# Designing a minibinder against Minus agglutinin

The target is Minus agglutinin from Cystobacterineae, or possibly a single domain of it.

Target sequence: MDVLVDGKHFDALQVGVRVLWEIKTDQFDTYSLFLQNQVANDEAEELREERDIATACGYGFVVGVSSAAHRAALLQREPRLTIVVTGCER

The design work begins with a minibinder of 67 residues.

Starting binder: SRRERNVRFAKRVGRKYLKETEEKSVRAALKRLLRALDEGKVSFTVTPDGDYLIVRVGDFFYVIPLA

Backbone model:
Amino acid sequence: MDVLVDGKHFDALQVGVRVLWEIKTDQFDTYSLFLQNQVANDEAEELREERDIATACGYGFVVGVSSAAHRAALLQREPRLTIVVTGCER
Amino acid sequence: SRRERNVRFAKRVGRKYLKETEEKSVRAALKRLLRALDEGKVSFTVTPDGDYLIVRVGDFFYVIPLA
């Protein structure tokens, strides 16, 4: 179940304002450094594209992650993302 | 209880936004939230910074600002 914006599916919706979220629930800080680098690189590229779609359609865009380490890794690659540590895990 | 307060709060905000939103996919998502709240098929998480209540319904999330 998701929200569709301009052909893109988002897995979270902020209630009361036009803000879409992408919430990552993986336990990033348990991954090897190699896997962390691969995941952070792939996710940063994907999230940048999602932000561009959301903002082009008049939505704000926020990323939710389960740990501060995950937030730091993404911001290192895409410092303009808005990222909140949610504490949500699988 | 805190769960009961969270349910009442999420219902109030969900109903309010449903009245204000015309986009079909957003309206459908809000109706799913309200149904899930009525059925008790939700889990709640407050973010560590205290700024958001996150309501999980299946594989989807609803984010409700607390301030």
């Amino acid at each position: 179940m998701d929200v569709l914006v301009d052909g893109k599916h988002f897995d979270a919706l902020q209630v009361g304002v036009r803000v879409l979220w992408e919430i990552k629930t993986d336990q990033f800080d348990t991954y090897s450094l190699f896997l962390q680098n691969q995941v952070a690189n792939d996710e940063a590229e994907e999230l940048r594209e999602e932000r561009d779609i959301a903002t082009a359609c008049g939505y704000g865009f926020v990323v939710g992650v389960s740990s501060a380490a995950h937030r730091a890794a993404l911001l290192q690659r895409e410092p303009r993302l808005t990222i909140v540590v949610t504490g949500c895990e699988r | 209880s805190r769960r009961e307060r969270n349910v009442r709060f999420a219902k109030r905000v969900g109903r309010k936004y449903l009245k204000e939103t015309e986009e079909k996919s957003v309206r459908a998502a809000l109706k799913r939230l309200l149904r899930a709240l009525d059925e008790g098929k939700v889990s709640f998480t407050v973010t560590p910074d205290g700024d958001y209540l996150i309501v999980r319904v299946g594989d989807f999330f609803y984010v409700i600002p607390l301030a």

The site on the target centers on a strand containing Ala12, Leu13 and Gln14, followed by a loop from Val15 to Arg18. Nearby lie Trp21 and Ile23, the N-terminus, and the stretch from Val84 to Cys88. The binder's third strand pairs with the target strand through backbone hydrogen bonds, while its helices and other strands meet the surrounding surface.

All structures and binding outcomes here are computed, not measured. Each variant mutates the binder and is compared with the reference, the best design up to that point.

## The first helix and the pairing strand

With tyrosine 17 changed to leucine and phenylalanine 60 to leucine, predicted binding is worse. In the reference, Tyr17 lies against target Val15, Gly16 and Val17 and hydrogen-bonds to the Val17 backbone, while Phe60 covers the target's N-terminus and Asp11 through Leu13. The variant cannot be placed reliably. Leucine offers less surface than either ring, but the loss could come from either mutation.

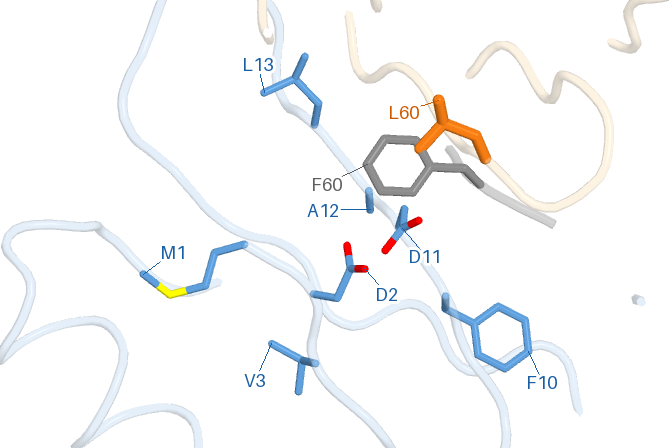
Phenylalanine 60 to leucine near target Met1, Asp2 and Asp11 through Leu13, with the old side chain gray, the new one orange and target residues blue. Throughout, dashed lines are the polar contacts of just the one model drawn; a bond that most other predictions lack is treated as absent in the text.

With isoleucine 64 mutated to phenylalanine, the design is predicted to be a superior binder. Both side chains on the third strand touch target Val15, and the broader ring may cover that nonpolar residue more fully. The gain comes even though binder Tyr17 loses its packing against target Val17. This variant becomes the reference.

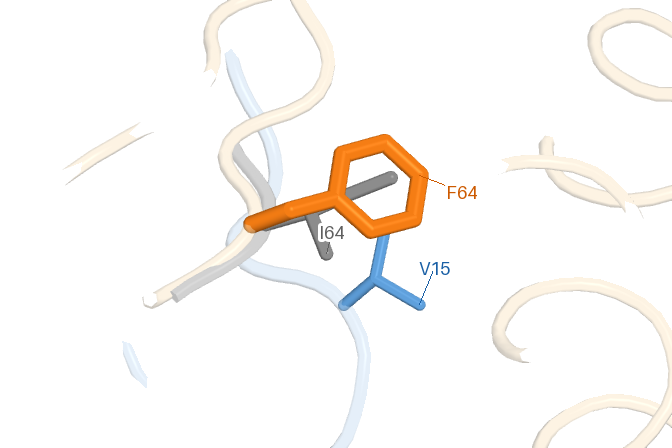
Isoleucine 64 to phenylalanine beside target Val15.

There is reason to expect that phenylalanine 61 to leucine makes binding much weaker. Phe61 sits in the pairing strand, its backbone bonded to target Asp11 and Leu13 and its ring against Ala12 and Ile23. No dependable complex emerges with leucine. Since leucine can make the same backbone bonds, the missing ring is the likely problem.

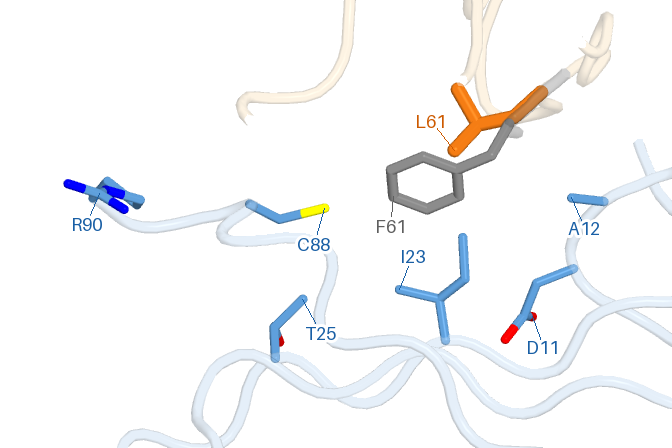
Phenylalanine 61 to leucine near target Asp11, Ala12 and Ile23.

Compared with the reference, a binder carrying proline 48 to leucine and phenylalanine 61 to tyrosine shows a predicted loss of affinity. Pro48 is a loop residue resting on target Val85 and Thr86. Leucine would loosen that loop, and tyrosine would bring a hydroxyl near target Ile23, but the variant's placement is too uncertain to show which matters.

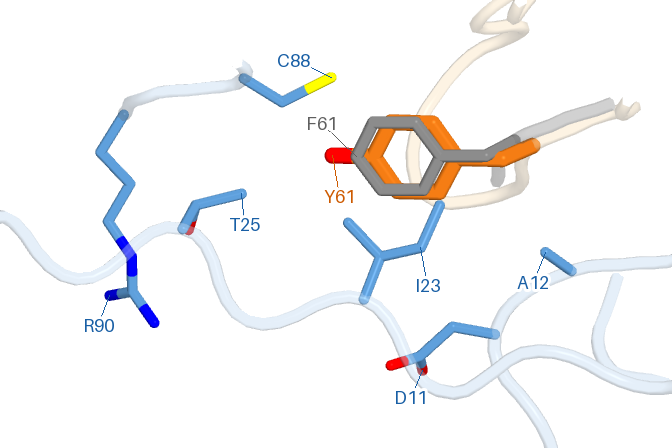
Phenylalanine 61 to tyrosine near target Ala12, Ile23 and Thr25.

## The loops and the face of the sheet

When proline 48 to tryptophan is introduced, the modelled complex is weaker. Trp48 stays against target Val85 and gains a backbone hydrogen bond to it, but leaves Thr86. Elsewhere, binder Glu23 loses its salt bridge to target Arg18 and its hydrogen bond to target Tyr59. Giving up the compact, rigid proline may shift how the whole binder sits.

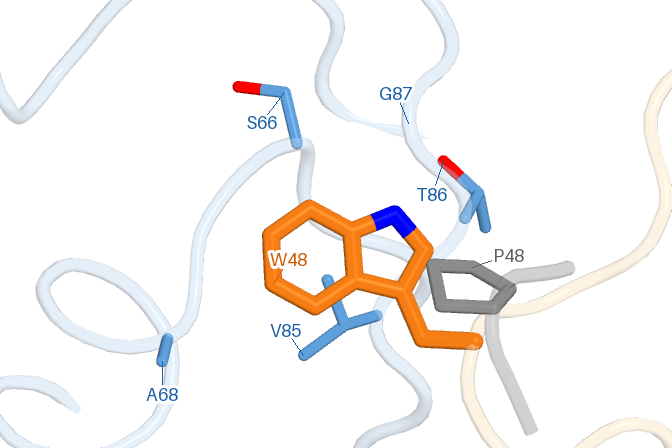
Proline 48 to tryptophan beside target Val85, Thr86 and Gly87.

Under glutamate 23 to lysine and valine 63 to alanine, predicted binding is worse. Lysine puts a positive charge in the loop facing target Arg18. Alanine trims a side chain that touched target Gln14 and Trp21, at a position whose backbone pairs with Leu13 and Val15. Either could hurt, and the model settles on no clear arrangement.

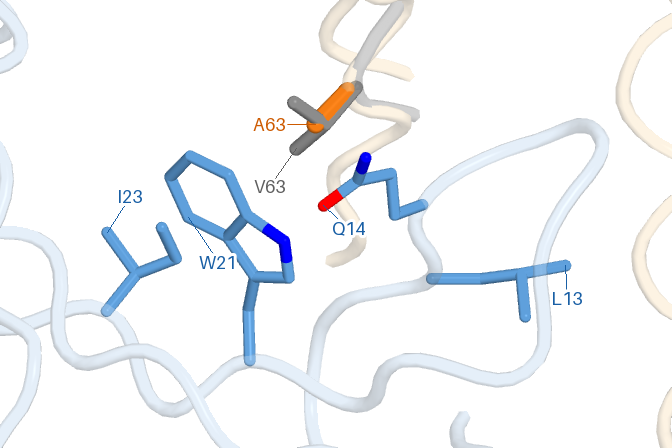
Valine 63 to alanine near target Leu13, Gln14 and Trp21.

With threonine 47 to histidine and tyrosine 52 to valine installed, the design is expected to be a far inferior binder. Thr47, in a loop, touched target Thr86, and Tyr52, on the second strand, lay against target Trp21 and Val84. The variant has no trustworthy bound structure. Valine's short reach is a plausible cause, though histidine may contribute.

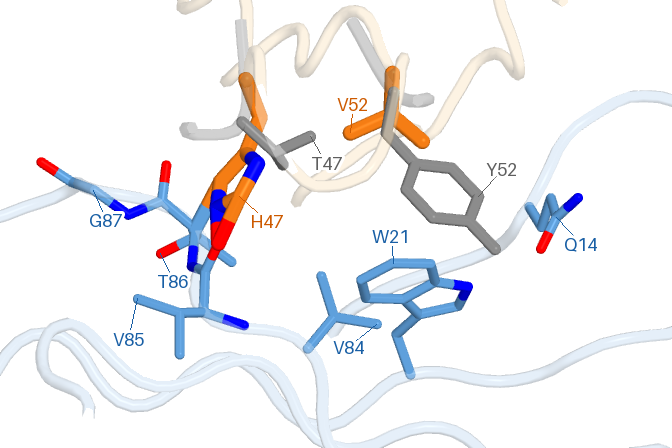
Threonine 47 to histidine and tyrosine 52 to valine near target Trp21, Val84 and Thr86.

Valine 63 to tyrosine is expected to make binding much weaker. The valine fits against target Gln14 and Trp21 right where the backbones pair, and with tyrosine no convincing complex forms. A large ring probably cannot fit here without pushing the strands apart.

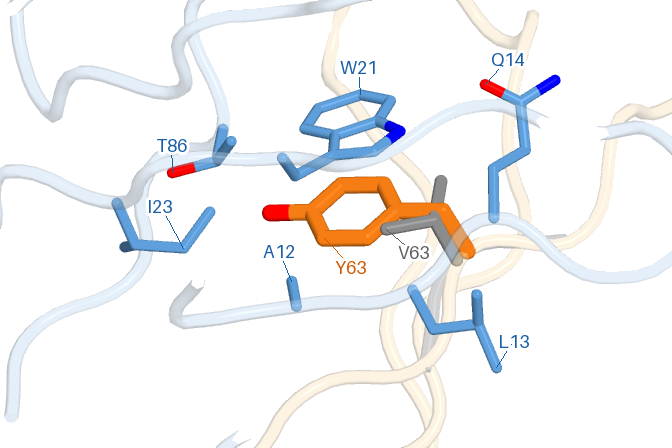
Valine 63 to tyrosine near target Gln14, Trp21 and Ile23.

## Either end of the target strand

Relative to the reference, the binder carrying tyrosine 17 to aspartate shows a large predicted loss of affinity. The helix's tyrosine covered target Val15 and Gly16, and the variant's position on the target is unresolved. A short, charged side chain seems poorly suited to covering a valine and a stretch of backbone.

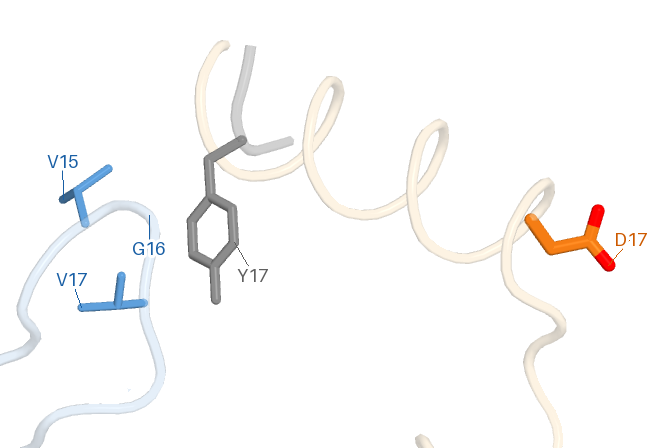
Tyrosine 17 to aspartate, overlaid on the earlier design's pose, near target Val15, Gly16 and Val17.

When tyrosine 17 to arginine and aspartate 59 to tyrosine are introduced, the computed complex is weaker. Arg17 still reaches target Val15 and Gly16, perhaps using the nonpolar part of its long side chain. In the loop before the pairing strand, Asp59 had a salt bridge to target Arg90, whereas the new tyrosine only grazes target Asp11. The two effects cannot be separated here.

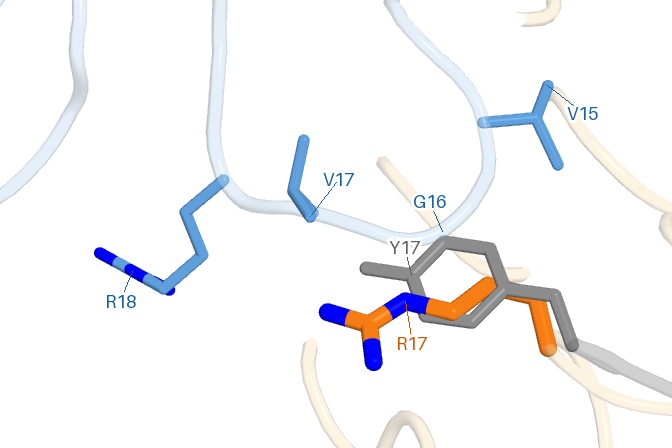
Tyrosine 17 to arginine beside target Val15, Gly16 and Arg18.

Under phenylalanine 60 to valine and phenylalanine 64 to tyrosine, modelled binding is worse. Phe60 touched target Asp2 and Asp11 in this reference, and valine meets only Met1. Tyr64 keeps the contact with target Val15 but adds a polar hydroxyl. Lost coverage at position 60 is one possible explanation, although neither mutation is tested alone.

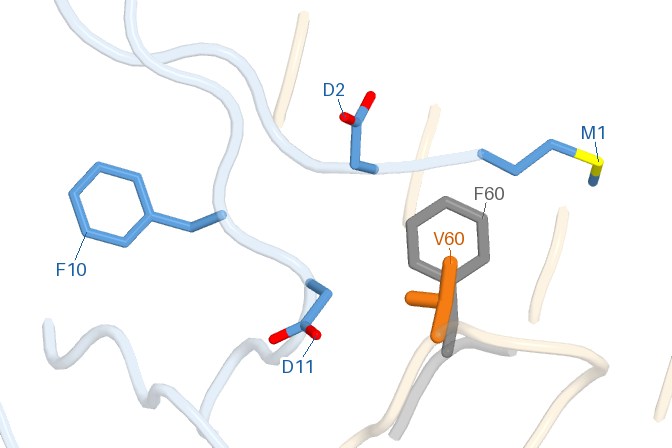
Phenylalanine 60 to valine near target Met1, Asp2 and Asp11.

With aspartate 59 mutated to alanine, the design is predicted to be a roughly equivalent binder, and the reference stays. The salt bridge to target Arg90 disappears, and alanine merely brushes target Asp11. That bridge therefore seems to contribute little, which suggests the earlier double mutant suffered from arginine at 17 or from tyrosine's bulk at 59.

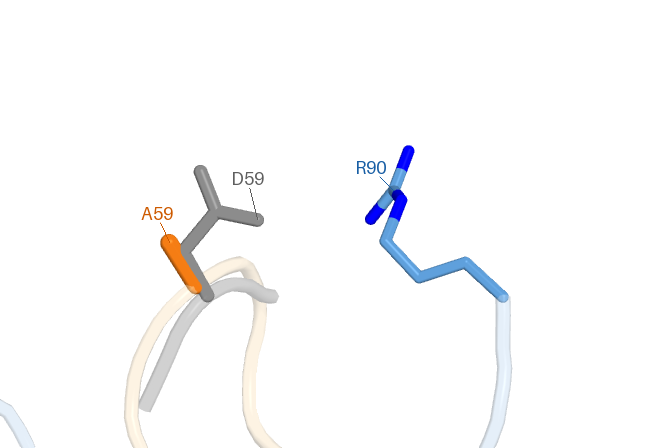
Aspartate 59 to alanine near target Arg90.

## The second strand and its surroundings

There is reason to expect that tyrosine 52 to arginine makes binding weaker. Arginine still lies against target Trp21 and Val84, while binder Pro65 loses its contact with target Gln14. A flexible, charged side chain can evidently reach this nonpolar patch, but it probably fits less well than a flat ring.

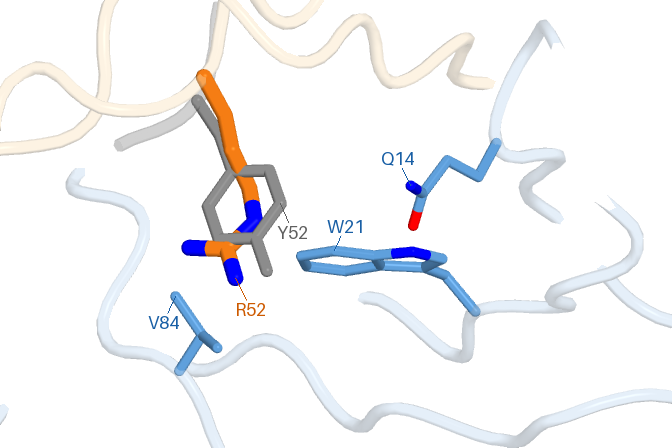
Tyrosine 52 to arginine beside target Trp21, Val84 and Gln14.

Against the reference, the binder carrying valine 26 to isoleucine and tyrosine 62 to phenylalanine shows a predicted gain in affinity. On the second helix, Val26 only skimmed target Leu13, whereas Ile26 reaches target Tyr59. On the pairing strand, Phe62 keeps target Val15 and adds Met1. Both changes increase nonpolar character, and either may account for the gain. Both pass into the new reference.

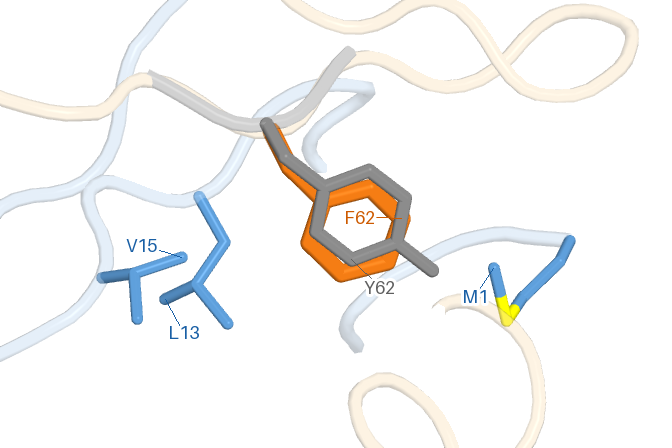
Tyrosine 62 to phenylalanine near target Met1, Leu13 and Val15.

When tyrosine 52 to alanine and phenylalanine 61 to tyrosine are introduced, the predicted complex is weaker. Ala52 gives up target Trp21 and Val84 without finding another lasting contact, and binder Ile54 parts from target Ile23. Tyr61 retains the backbone bonds and the contacts with target Ala12 and Ile23. This points toward position 52, though a cost from the new hydroxyl remains possible.

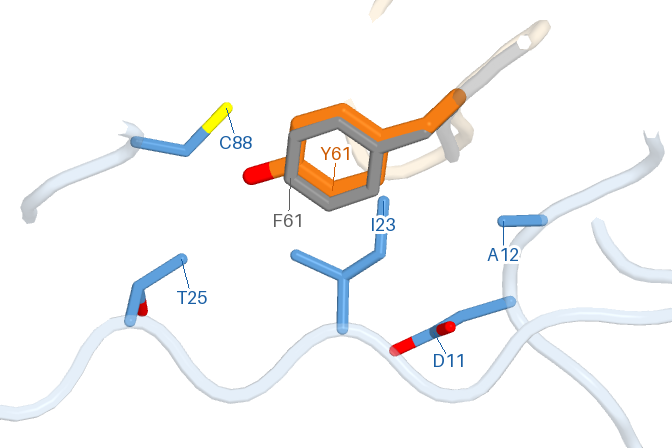
Phenylalanine 61 to tyrosine beside target Asp11, Ala12 and Ile23.

Under tyrosine 52 to glutamate, predicted binding is far worse. The ring that covered target Trp21 and Val84 is gone, and the binder can no longer be docked with any certainty. A carboxylate is probably costly to bury against these residues, in keeping with the decline in every variant that replaces this tyrosine.

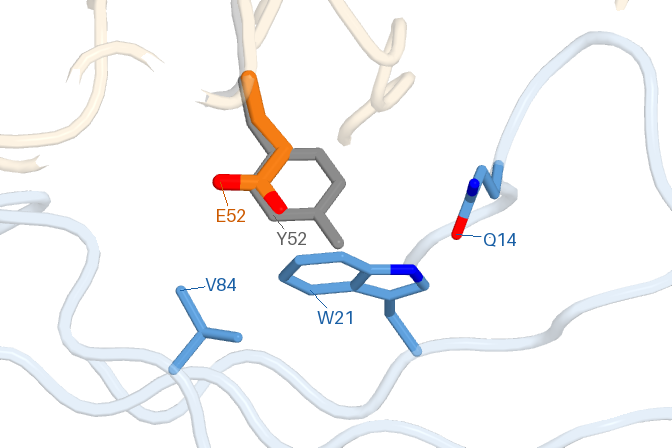
Tyrosine 52 to glutamate near target Gln14, Trp21 and Val84.

## Along the third strand

With proline 65 to leucine and leucine 66 to isoleucine installed, the design is predicted to be a far superior binder, and it becomes the reference. The contacts do not explain this: Pro65 rested against target Gln14, Leu65 hardly reaches it, and neither residue at 66 holds a lasting contact. Removing proline might let the strand end more regularly, but that is conjecture, and the mutations are tested only together.

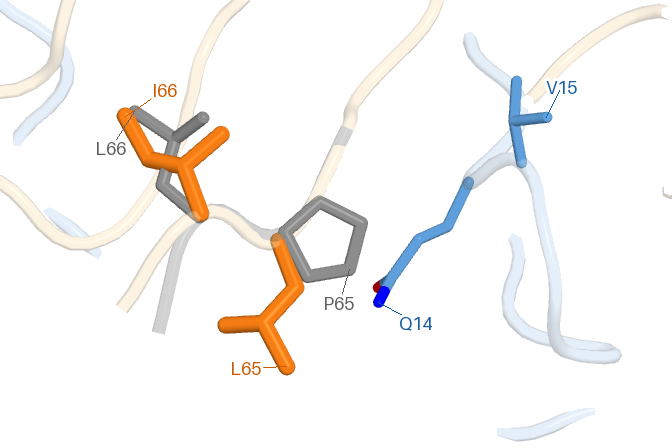
Proline 65 to leucine and leucine 66 to isoleucine near target Gln14 and Val15.

Glutamate 23 to proline with phenylalanine 61 to tryptophan is expected to make binding neither stronger nor weaker, so neither is kept. Pro23 loses the salt bridge to target Arg18 and the hydrogen bond to target Tyr59. Trp61 preserves the backbone pairing and the contacts with target Ala12, Ile23 and Thr25, and spreads onto Asp11, Cys88 and Arg90. A gain may offset a loss, or both changes may be nearly neutral.

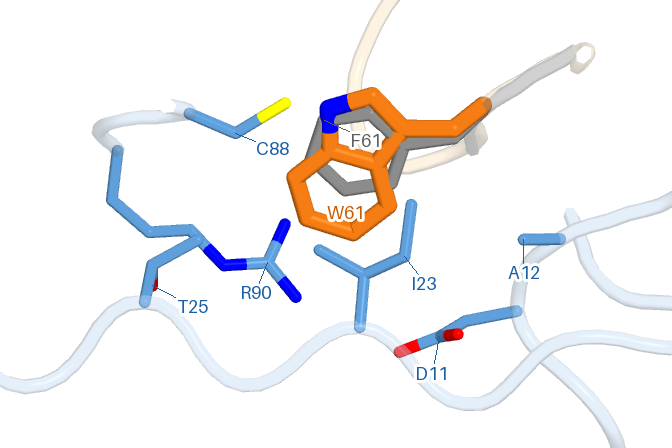
Phenylalanine 61 to tryptophan among target Asp11, Ala12, Ile23, Thr25, Cys88 and Arg90.

In comparison to the reference, the binder carrying phenylalanine 64 to arginine shows a large predicted loss of affinity. Arginine exchanges the ring's packing against target Val15 for a hydrogen bond to that residue's backbone, and binder Val13 picks up a contact with it. Neither apparently makes up for losing the nonpolar cover at position 64.

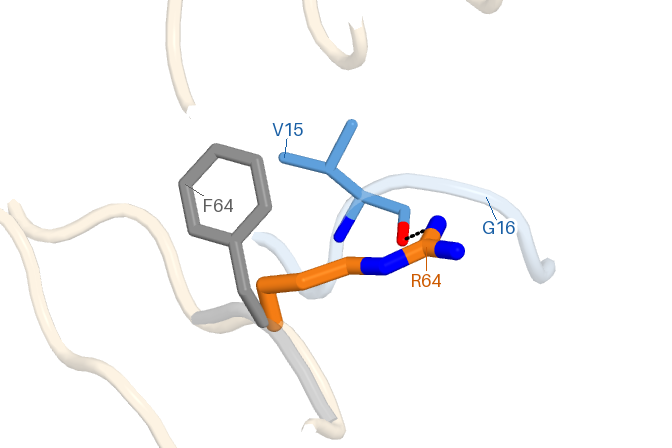
Phenylalanine 64 to arginine beside target Val15 and Gly16.

## What the target asks of a binder

The best design overall carries Ile26, Phe62, Phe64, Leu65 and Ile66. Its modelled interface is a confident one, and it is predicted to bind far better than the starting design.

Final binder: SRRERNVRFAKRVGRKYLKETEEKSIRAALKRLLRALDEGKVSFTVTPDGDYLIVRVGDFFFVFLIA

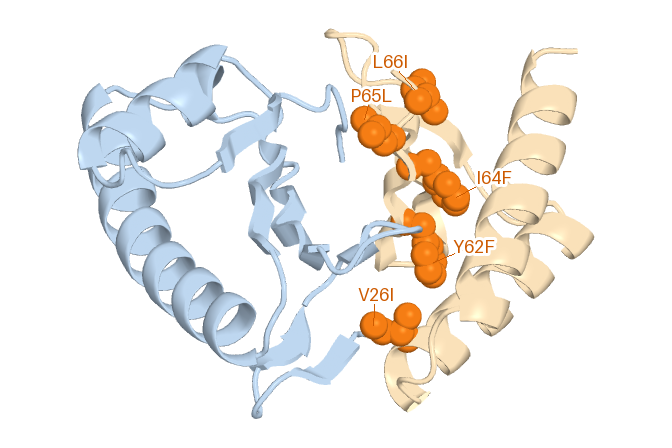
The final complex, with the target pale blue, the binder pale orange and side chains that differ from the start shown as orange spheres.

The predictions favor a binder strand that pairs with target Asp11, Leu13 and Val15 through the backbones of positions 61 and 63. Position 61 does well with an aromatic ring against target Ala12 and Ile23: phenylalanine, or possibly tryptophan. Position 63 suits compact valine. Around target Val15, the preferred binder residues are Tyr17, Phe62 and Phe64, with phenylalanine at 62 supported only in combination with Ile26.

Beyond that strand pairing, the models favor Tyr52 against target Trp21 and Val84, and Pro48 against target Val85 and Thr86. Phe60 is worth keeping by the target's N-terminus, though it is never changed alone. Leu65 and Ile66 together bring a large predicted gain with little direct contact.

The changes to avoid are charged side chains at binder positions 17, 52 and 64, leucine at 61, and large rings at 48 or 63. The salt bridge from binder Asp59 appears dispensable, and in these predictions a new hydrogen bond does not make up for lost nonpolar fit.